Mutating a nanobody against arsenate reductase

The target is an arsenate reductase from Noviherbaspirillum sp. Root189, and the binder is a nanobody of 118 residues.

Target sequence: MTITIYHNRRCSKSHEALERVTHFASLHHQEVNVVDYLDTPLNFTQLQALQRQLGVSARDLVRANEEEYMTLRLDQADEHALLQALAATPKLLQRPIVVVDEKAIIARPPELLDTFLSAS

Starting nanobody: QVQLVESGGGLVQAGGSLRLSCVVSGSNFRNAYLGWYRQAPGKQRELVAAIFSSGDTSYVDSVKGRFTISKDNAKKTVYLQMNSLKPEDTADYFCNLHDIVSGSPPVWGQGTQVTVSS

In silico complex, binder last:
């Protein structure tokens, strides 16, 4: 089983989530795929798949506190436009996100991973 | 380079207490994942307790309520307070540090022996 984490190196919640994923993977002899989504951005198709795995709206994937949220008028955008904005402007992506098989979670707070990883 | 030195092991009667210390040098101690592991003769090394960079802790069920992991950032030292010790706690105890964000491999100490007599 491979655990994938989408993280931002400058985010404290991403750091703690990475520690928890690495801790779990070490205990269970599983591989970890670490993705810095600013370096390796997700395209539109990948974001759609991630949204399905998370089971959330596109709006839940977008960080409303980024300047681009307002300058791109994302408060008024529909689902398709939000995913397009995420593909074009990766810094808008909510993080950290952890994926195991067909399930995913936004690990905010990172403690949510304790249950998520055990149930996977 | 990063070095970990454990101390505080020894022989103790069942029901007794010991405090293990692990002094760390050459690392970004404050932001590291730190753990105590143990290995009994003929068994695999297993996690006992961990302290995350956030300060949150994790324990295996067999030691919950008896063992406490803590750290002192100023002294770059991680501790394991072991109370209500049982003969099955007998093992070599190892300190572990992992600076995950740096991508560096985990670092292990040389270990300290704990023997709990009945």

The site centers on a target helix bearing His15, Leu18, Glu19, Thr22, His23, Ser26 and Leu27, with His7, Arg9 and Val32 nearby. Residues are numbered sequentially along each chain, not by an antibody scheme. All structures and binding outcomes here are computer predictions, not measurements.

In the starting model, the nanobody's Asn31 and Ser53 hydrogen-bond to the target's His15, while Tyr33 and Phe52 lie against Glu19 and His23. Asp56 forms a salt bridge with the target's Arg20, and Ile100 and Val101 of CDR3 meet the helix from His15 to Thr22. Mutations always refer to the nanobody, and each mutant is built on the running best and compared with it.

The first mutant, A50H, is predicted to be a far worse binder. Ala50 of CDR2 only grazes the target's His23, and with histidine in its place the model finds no reliable binding pose. There may be too little room for a ring. The starting design remains the running best.

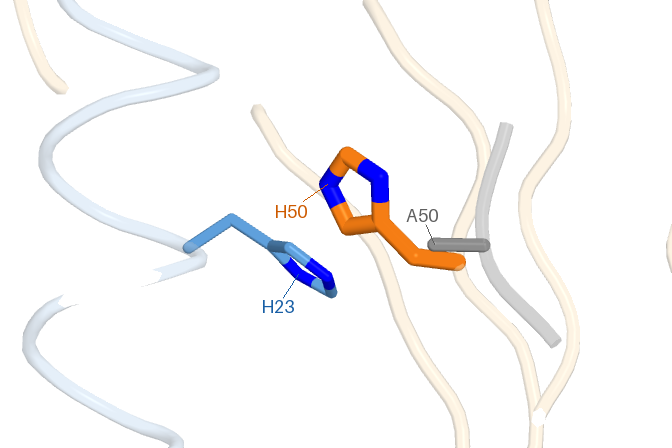
A50H superimposed on the earlier pose near His23, with the old side chain in gray, the new one in orange and target residues in blue. Throughout, dashed lines are the polar contacts of just the one model drawn; the text follows the consensus of the predictions, so the two can differ.

With F52R, predicted affinity rises sharply. Phe52 of CDR2 lies against the target's Glu19, Arg20 and His23; arginine keeps the Glu19 and His23 contacts, although its charge sits near that of Arg20. The whole pose shifts. The nanobody loses its hydrogen bonds to His15 and its salt bridge to Arg20, while its Tyr33 reaches Thr22, Gln44 reaches His29 and Leu47 reaches Ser26. The gain may owe more to this new seating than to any one arginine contact. F52R is carried forward.

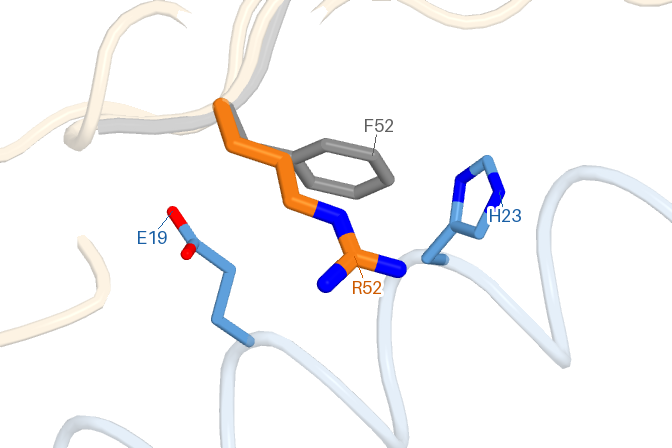
F52R beside Glu19 and His23, with the old binder superimposed on the new pose.

Y33H+H98T+I100L is predicted to be highly detrimental to binding. In the running best, Tyr33 of CDR1 covers the target's Glu19, Thr22 and His23 and hydrogen-bonds to His23. In CDR3, His98 touches Thr22, and Ile100 touches His15, Leu18 and Glu19. The mutant has no dependable pose, and the blame cannot be divided among the three mutations.

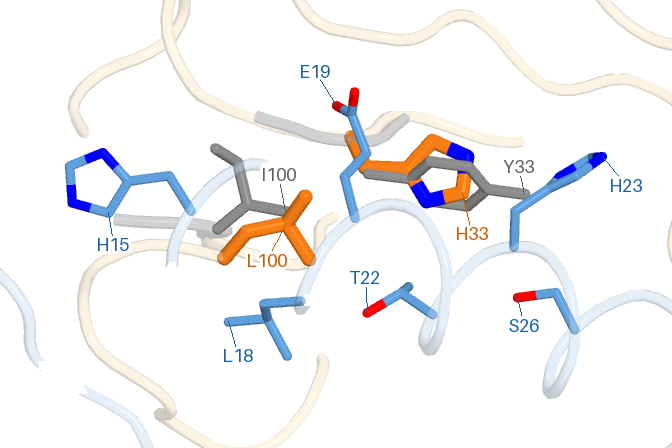
Y33H and I100L superimposed on the earlier pose, along the helix from His15 to Ser26.

In terms of predicted binding, Y33F is a long step backward. Phenylalanine retains the ring but lacks the hydroxyl that lets Tyr33 hydrogen-bond to the target's His23, and no convincing complex emerges. In this background, that bond appears to help hold the nanobody in place.

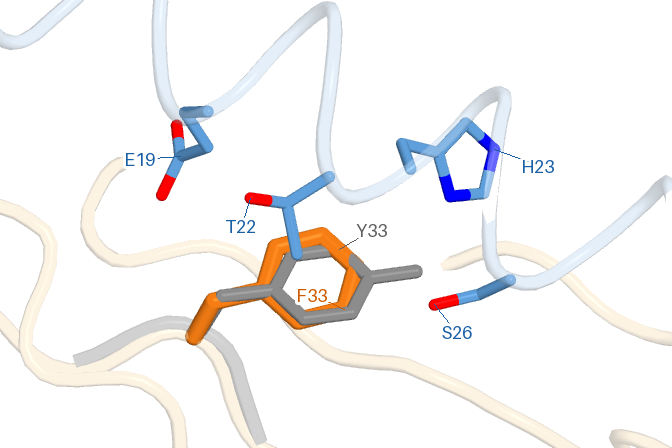
Y33F superimposed on the earlier pose near Glu19, Thr22, His23 and Ser26.

S58N is predicted to be a wash. Ser58 of CDR2 just brushes the target's His23, and the larger asparagine rests against it more fully. The added contact brings no evident benefit, so serine stays.

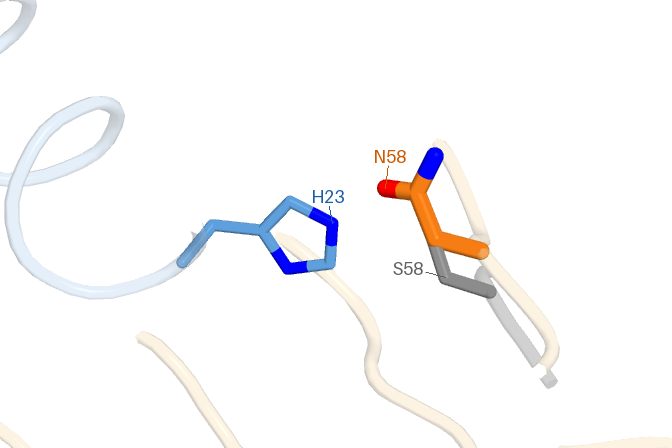
S58N next to the target's His23.

R52Q probably makes a much worse binder. Glutamine keeps the contact with the target's Glu19 and removes the positive charge near Arg20, but it no longer touches His23. The nanobody's Gln44 also leaves His29, and a new hydrogen bond from Ser58 to His23 does not compensate. A shorter polar side chain may simply cover this part of the helix less well.

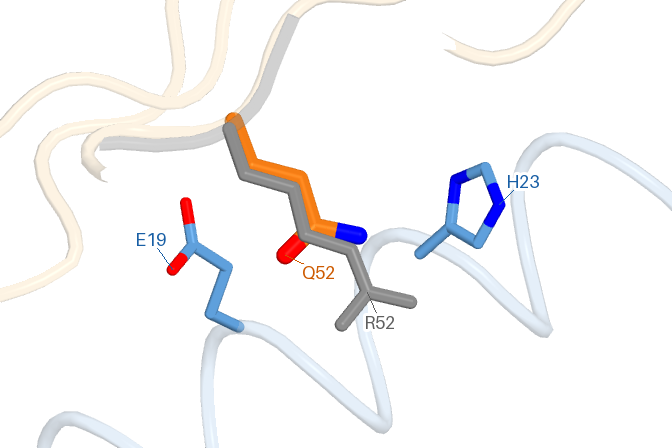
R52Q beside Glu19 and His23.

Computed affinity falls steeply with A50V. Valine adds only two methyl groups to a residue that scarcely meets the target's His23, yet the model can no longer place the nanobody with confidence. Together with A50H, this suggests that position 50 must stay small.

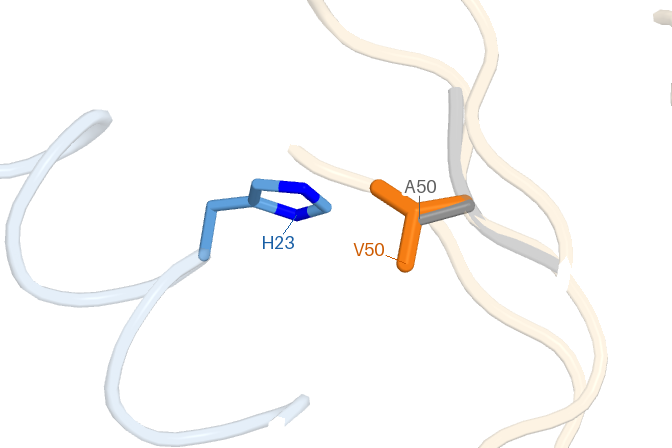
A50V superimposed on the earlier pose near His23.

R52K+S53P+H98Y is expected to harm binding severely, and yields no trustworthy pose. Ser53 of CDR2 hydrogen-bonds to the target's Glu19 through both its side chain and its backbone, whereas proline has neither a hydroxyl nor a backbone NH. That is a plausible cause, although the shorter lysine at 52 and the bulkier tyrosine in place of the Thr22 contact at 98 may also contribute.

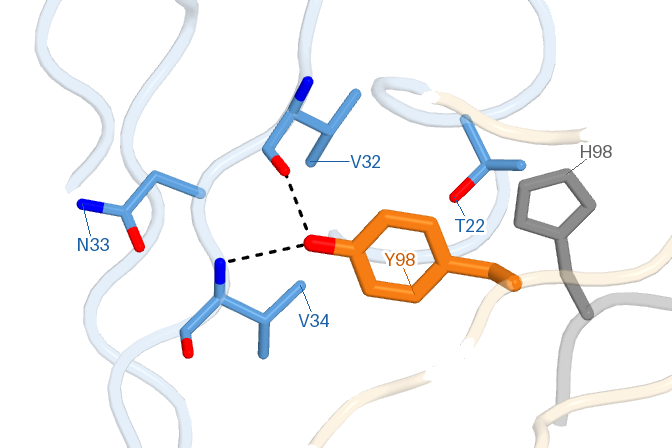
H98Y with the target's Thr22, Val32, Asn33 and Val34.

Relative to the running best, R52S+S53Y+D99N is a large predicted loss. Serine is much shorter than the arginine that spans the target's Glu19 and His23, and tyrosine puts a large ring where Ser53 bonds to Glu19. Asp99 of CDR3 makes only a glancing contact with Leu18. With no settled pose, the three effects cannot be separated.

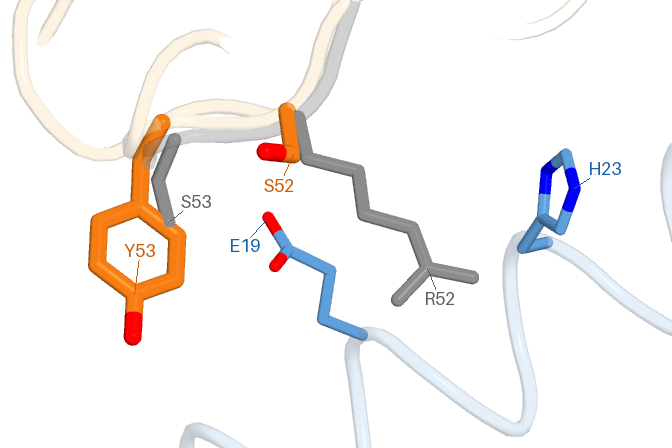
S53Y and R52S superimposed on the earlier pose near Glu19 and His23.

H98R+S102T is a probable improvement in binding. Where His98 touches only the target's Thr22, arginine lies along both Leu18 and Thr22 and hydrogen-bonds to the latter, a good use of a long side chain with a polar tip. The nanobody's Ile100 gives up Leu18 but gains a backbone hydrogen bond to His7. Position 102 remains at the fringe, near His7 and Arg9, so the contacts point to Arg98, although neither mutation is tested alone. Both enter the running best.

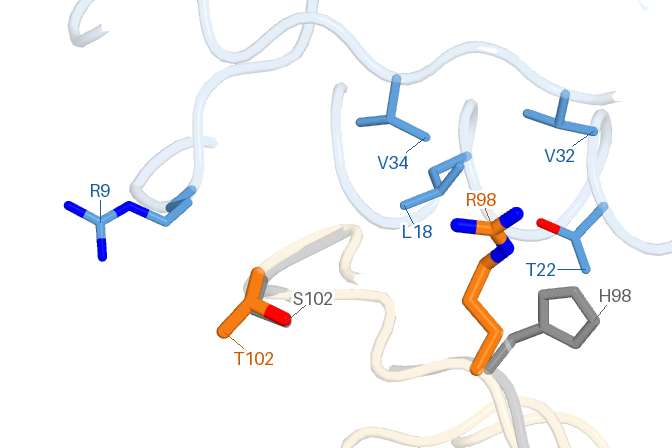
H98R and S102T with Arg9, Leu18, Thr22, Val32 and Val34.

Y33F+V101I+T102S is probably a neutral change for binding. Phe33 keeps the ring contacts with the target's Glu19, Thr22 and His23 but loses the hydrogen bond, while the nanobody's Arg52 and Ser58 each form one to His23. These may stand in for the hydroxyl, which would explain why Y33F is tolerated here and not earlier. Ile101 preserves valine's contacts with His7 and His15, Ser102 stays peripheral, and Ile100 loses its bond to His7. The running best is unchanged.

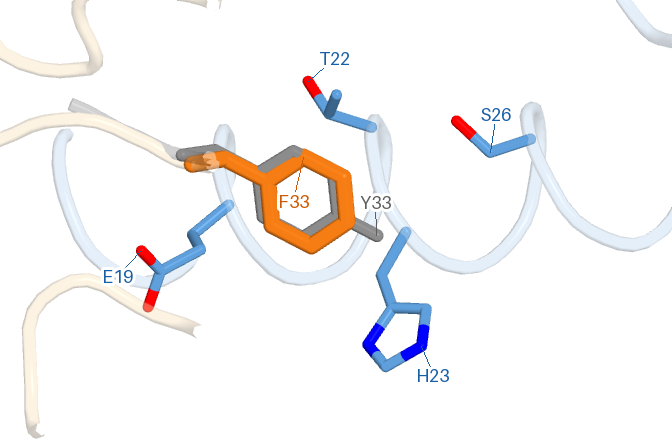
Y33F facing Glu19, Thr22, His23 and Ser26.

I100R sends predicted affinity far down. Ile100 rests against the target's His15 and Glu19, with its backbone bonded to His7, and the arginine mutant has no credible pose. Although a positive charge near Glu19 might look attractive, this spot seems to suit a compact hydrophobic side chain better.

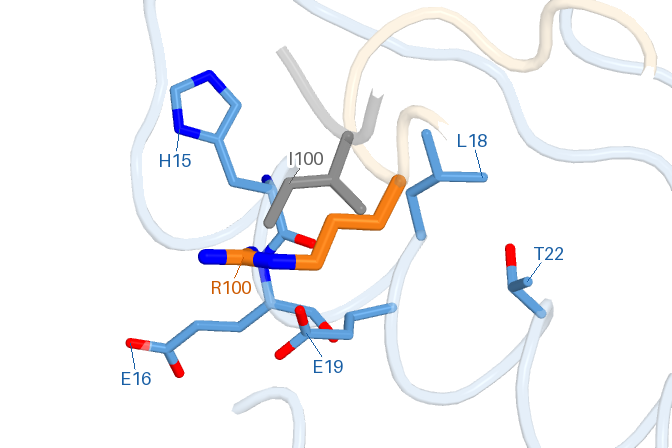
I100R superimposed on the earlier pose near His15, Glu16, Leu18, Glu19 and Thr22.

Y33W+R52L+I100L is predicted to benefit binding. Tryptophan keeps all of tyrosine's contacts, including the hydrogen bond to the target's His23, and its larger ring extends to Ser26, against which the framework's Tyr37 ceases to pack. Leu52 retains the Glu19 contact without placing a charge near Arg20. Leu100 trades His15 for the hydrophobic Leu18, and the nanobody's Ser58 gains a hydrogen bond to His23. Any of these could help, and all three mutations are carried forward together.

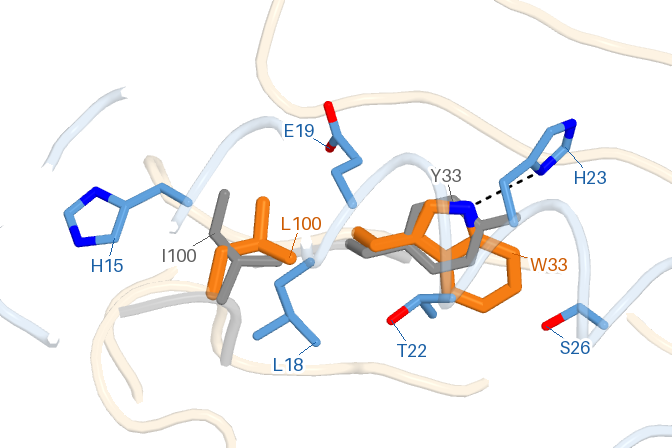
Y33W and I100L along the helix from His15 to Ser26.

For modelled binding, W33L+S53F is a major setback. Leucine can neither match the breadth of Trp33 across the helix nor hydrogen-bond to the target's His23, and phenylalanine removes the Ser53 hydroxyl that bonds to Glu19. Either loss might explain why no reliable complex is found.

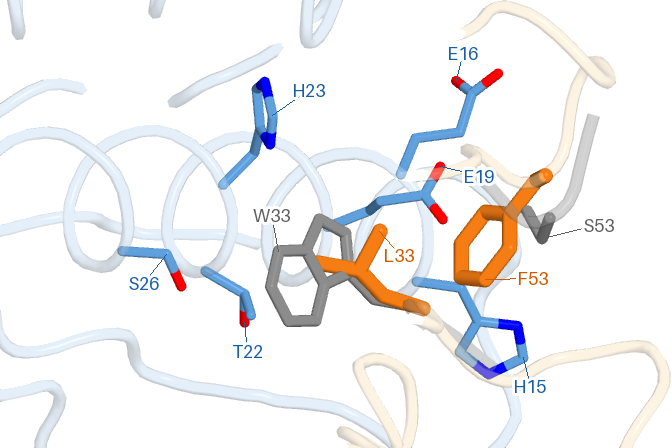
W33L and S53F superimposed on the earlier pose near Glu19, Thr22, His23 and Ser26.

L52I+L100M probably impairs binding. Each new side chain adds a contact, Ile52 with the target's His23 and Met100 with Thr22, but the backbone hydrogen bond from position 100 to His7 disappears. In addition, the nanobody's Trp33 leaves Glu19, Arg98 leaves Leu18, and Tyr37 loses a hydrogen bond to Ser26. Even conservative substitutions can apparently unsettle their neighbors, and both leucines stay.

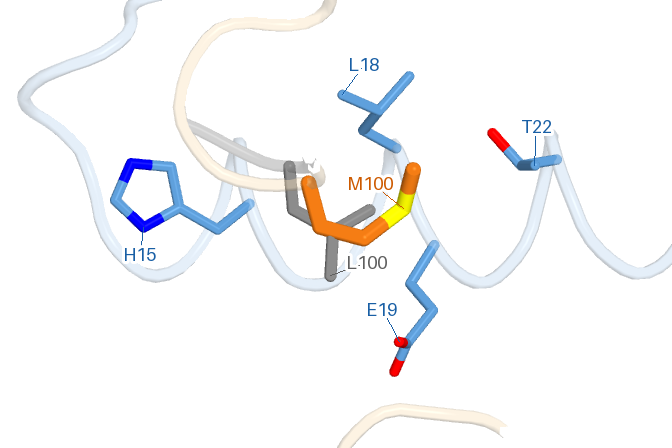
L100M with His15, Leu18, Glu19 and Thr22.

L52P+S53G is likely to bind far worse, and the model offers no firm pose for it. Both original residues engage the target's Glu19. Glycine removes the hydroxyl at 53, and a rigid proline next to a flexible glycine may also reshape the CDR2 loop.

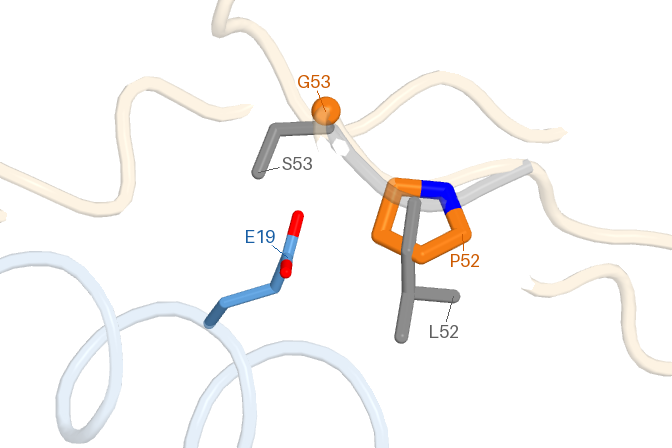
S53G and L52P superimposed on the earlier pose near Glu19.

With L100A, computed affinity drops sharply. Alanine still touches the target's Glu19 but loses Leu18 and the backbone hydrogen bond to His7. The nanobody's Arg98 also loses its Leu18 contact and its bond to Thr22, while Leu52 picks up His23. This single mutation suggests that the bulk of Leu100 both covers the target and steadies the rest of CDR3.

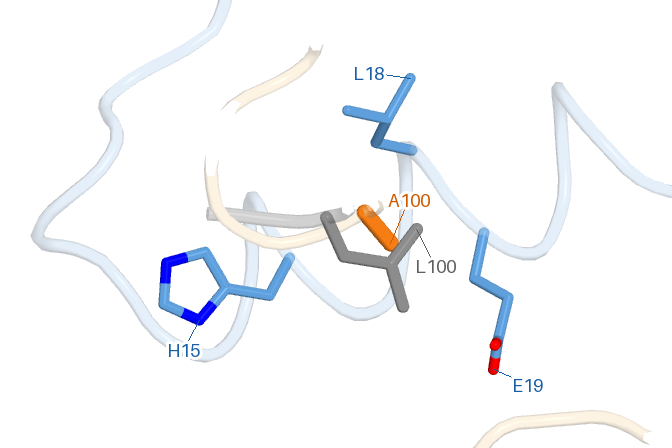
L100A with His15, Leu18 and Glu19.

W33S+S53R+L100R is predicted to damage binding badly. It strips away the ring over the target's His23, replaces the small serine at Glu19 with a long charged residue, and puts another charge at the Leu18 contact. No dependable pose remains, consistent with the earlier results at these positions.

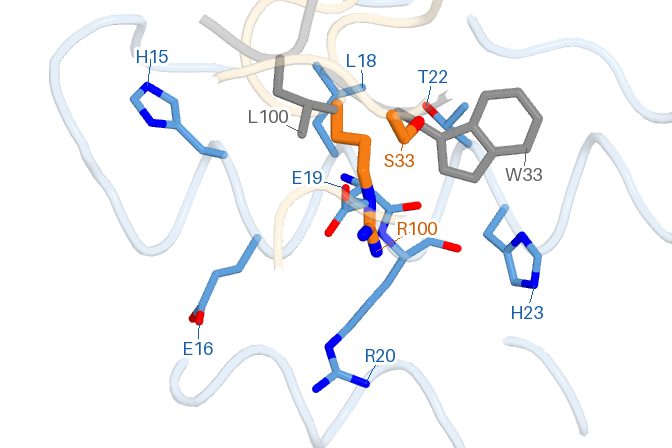
L100R and W33S superimposed on the earlier pose, along the helix from His15 to His23.

The best design overall is therefore the one produced by Y33W+R52L+I100L. Relative to the start it carries Y33W+F52L+H98R+I100L+S102T, and it is predicted to bind far better, with a confidently modelled interface.

Final nanobody: QVQLVESGGGLVQAGGSLRLSCVVSGSNFRNAWLGWYRQAPGKQRELVAAILSSGDTSYVDSVKGRFTISKDNAKKTVYLQMNSLKPEDTADYFCNLRDLVTGSPPVWGQGTQVTVSS

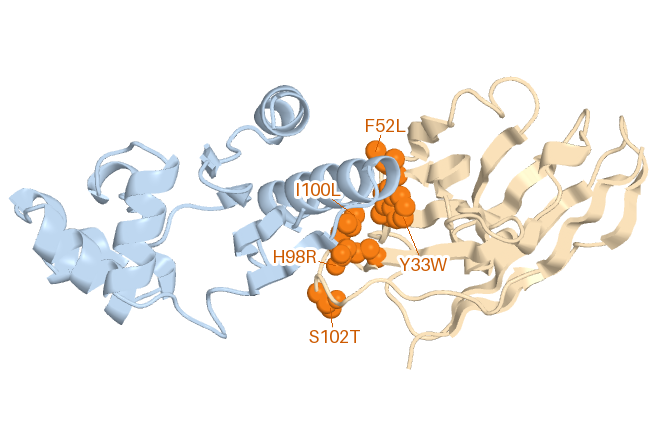
The final complex, with the target in pale blue, the nanobody in pale orange and the side chains that differ from the start as orange spheres.

The predictions favor a binder that covers the target helix from Leu18 to Leu27 and secures it with hydrogen bonds. Position 33 calls for a large aromatic side chain, preferably one that can bond to the target's His23, as the nanobody's Ser58 also does. Ser53 supplies side-chain and backbone bonds to Glu19; every mutant that replaces it fares poorly, although it is never changed alone. Position 52 accepts arginine or, in the final combination, leucine against Glu19, so a positive charge is not essential there.

In CDR3, the models favor arginine at 98, reaching the target's Leu18, Thr22 and Val32, and a branched hydrophobic residue at 100. The backbones of Leu100 and Val101 bond to His7, while the framework's Tyr37 and Leu47 hold the other end of the site at Ser26 and Leu27. Position 102 appears to matter little. The changes predicted to be worth avoiding are added bulk at 50, glutamine at 52, arginine or alanine at 100, and combinations that remove the ring at 33 or the serine at 53.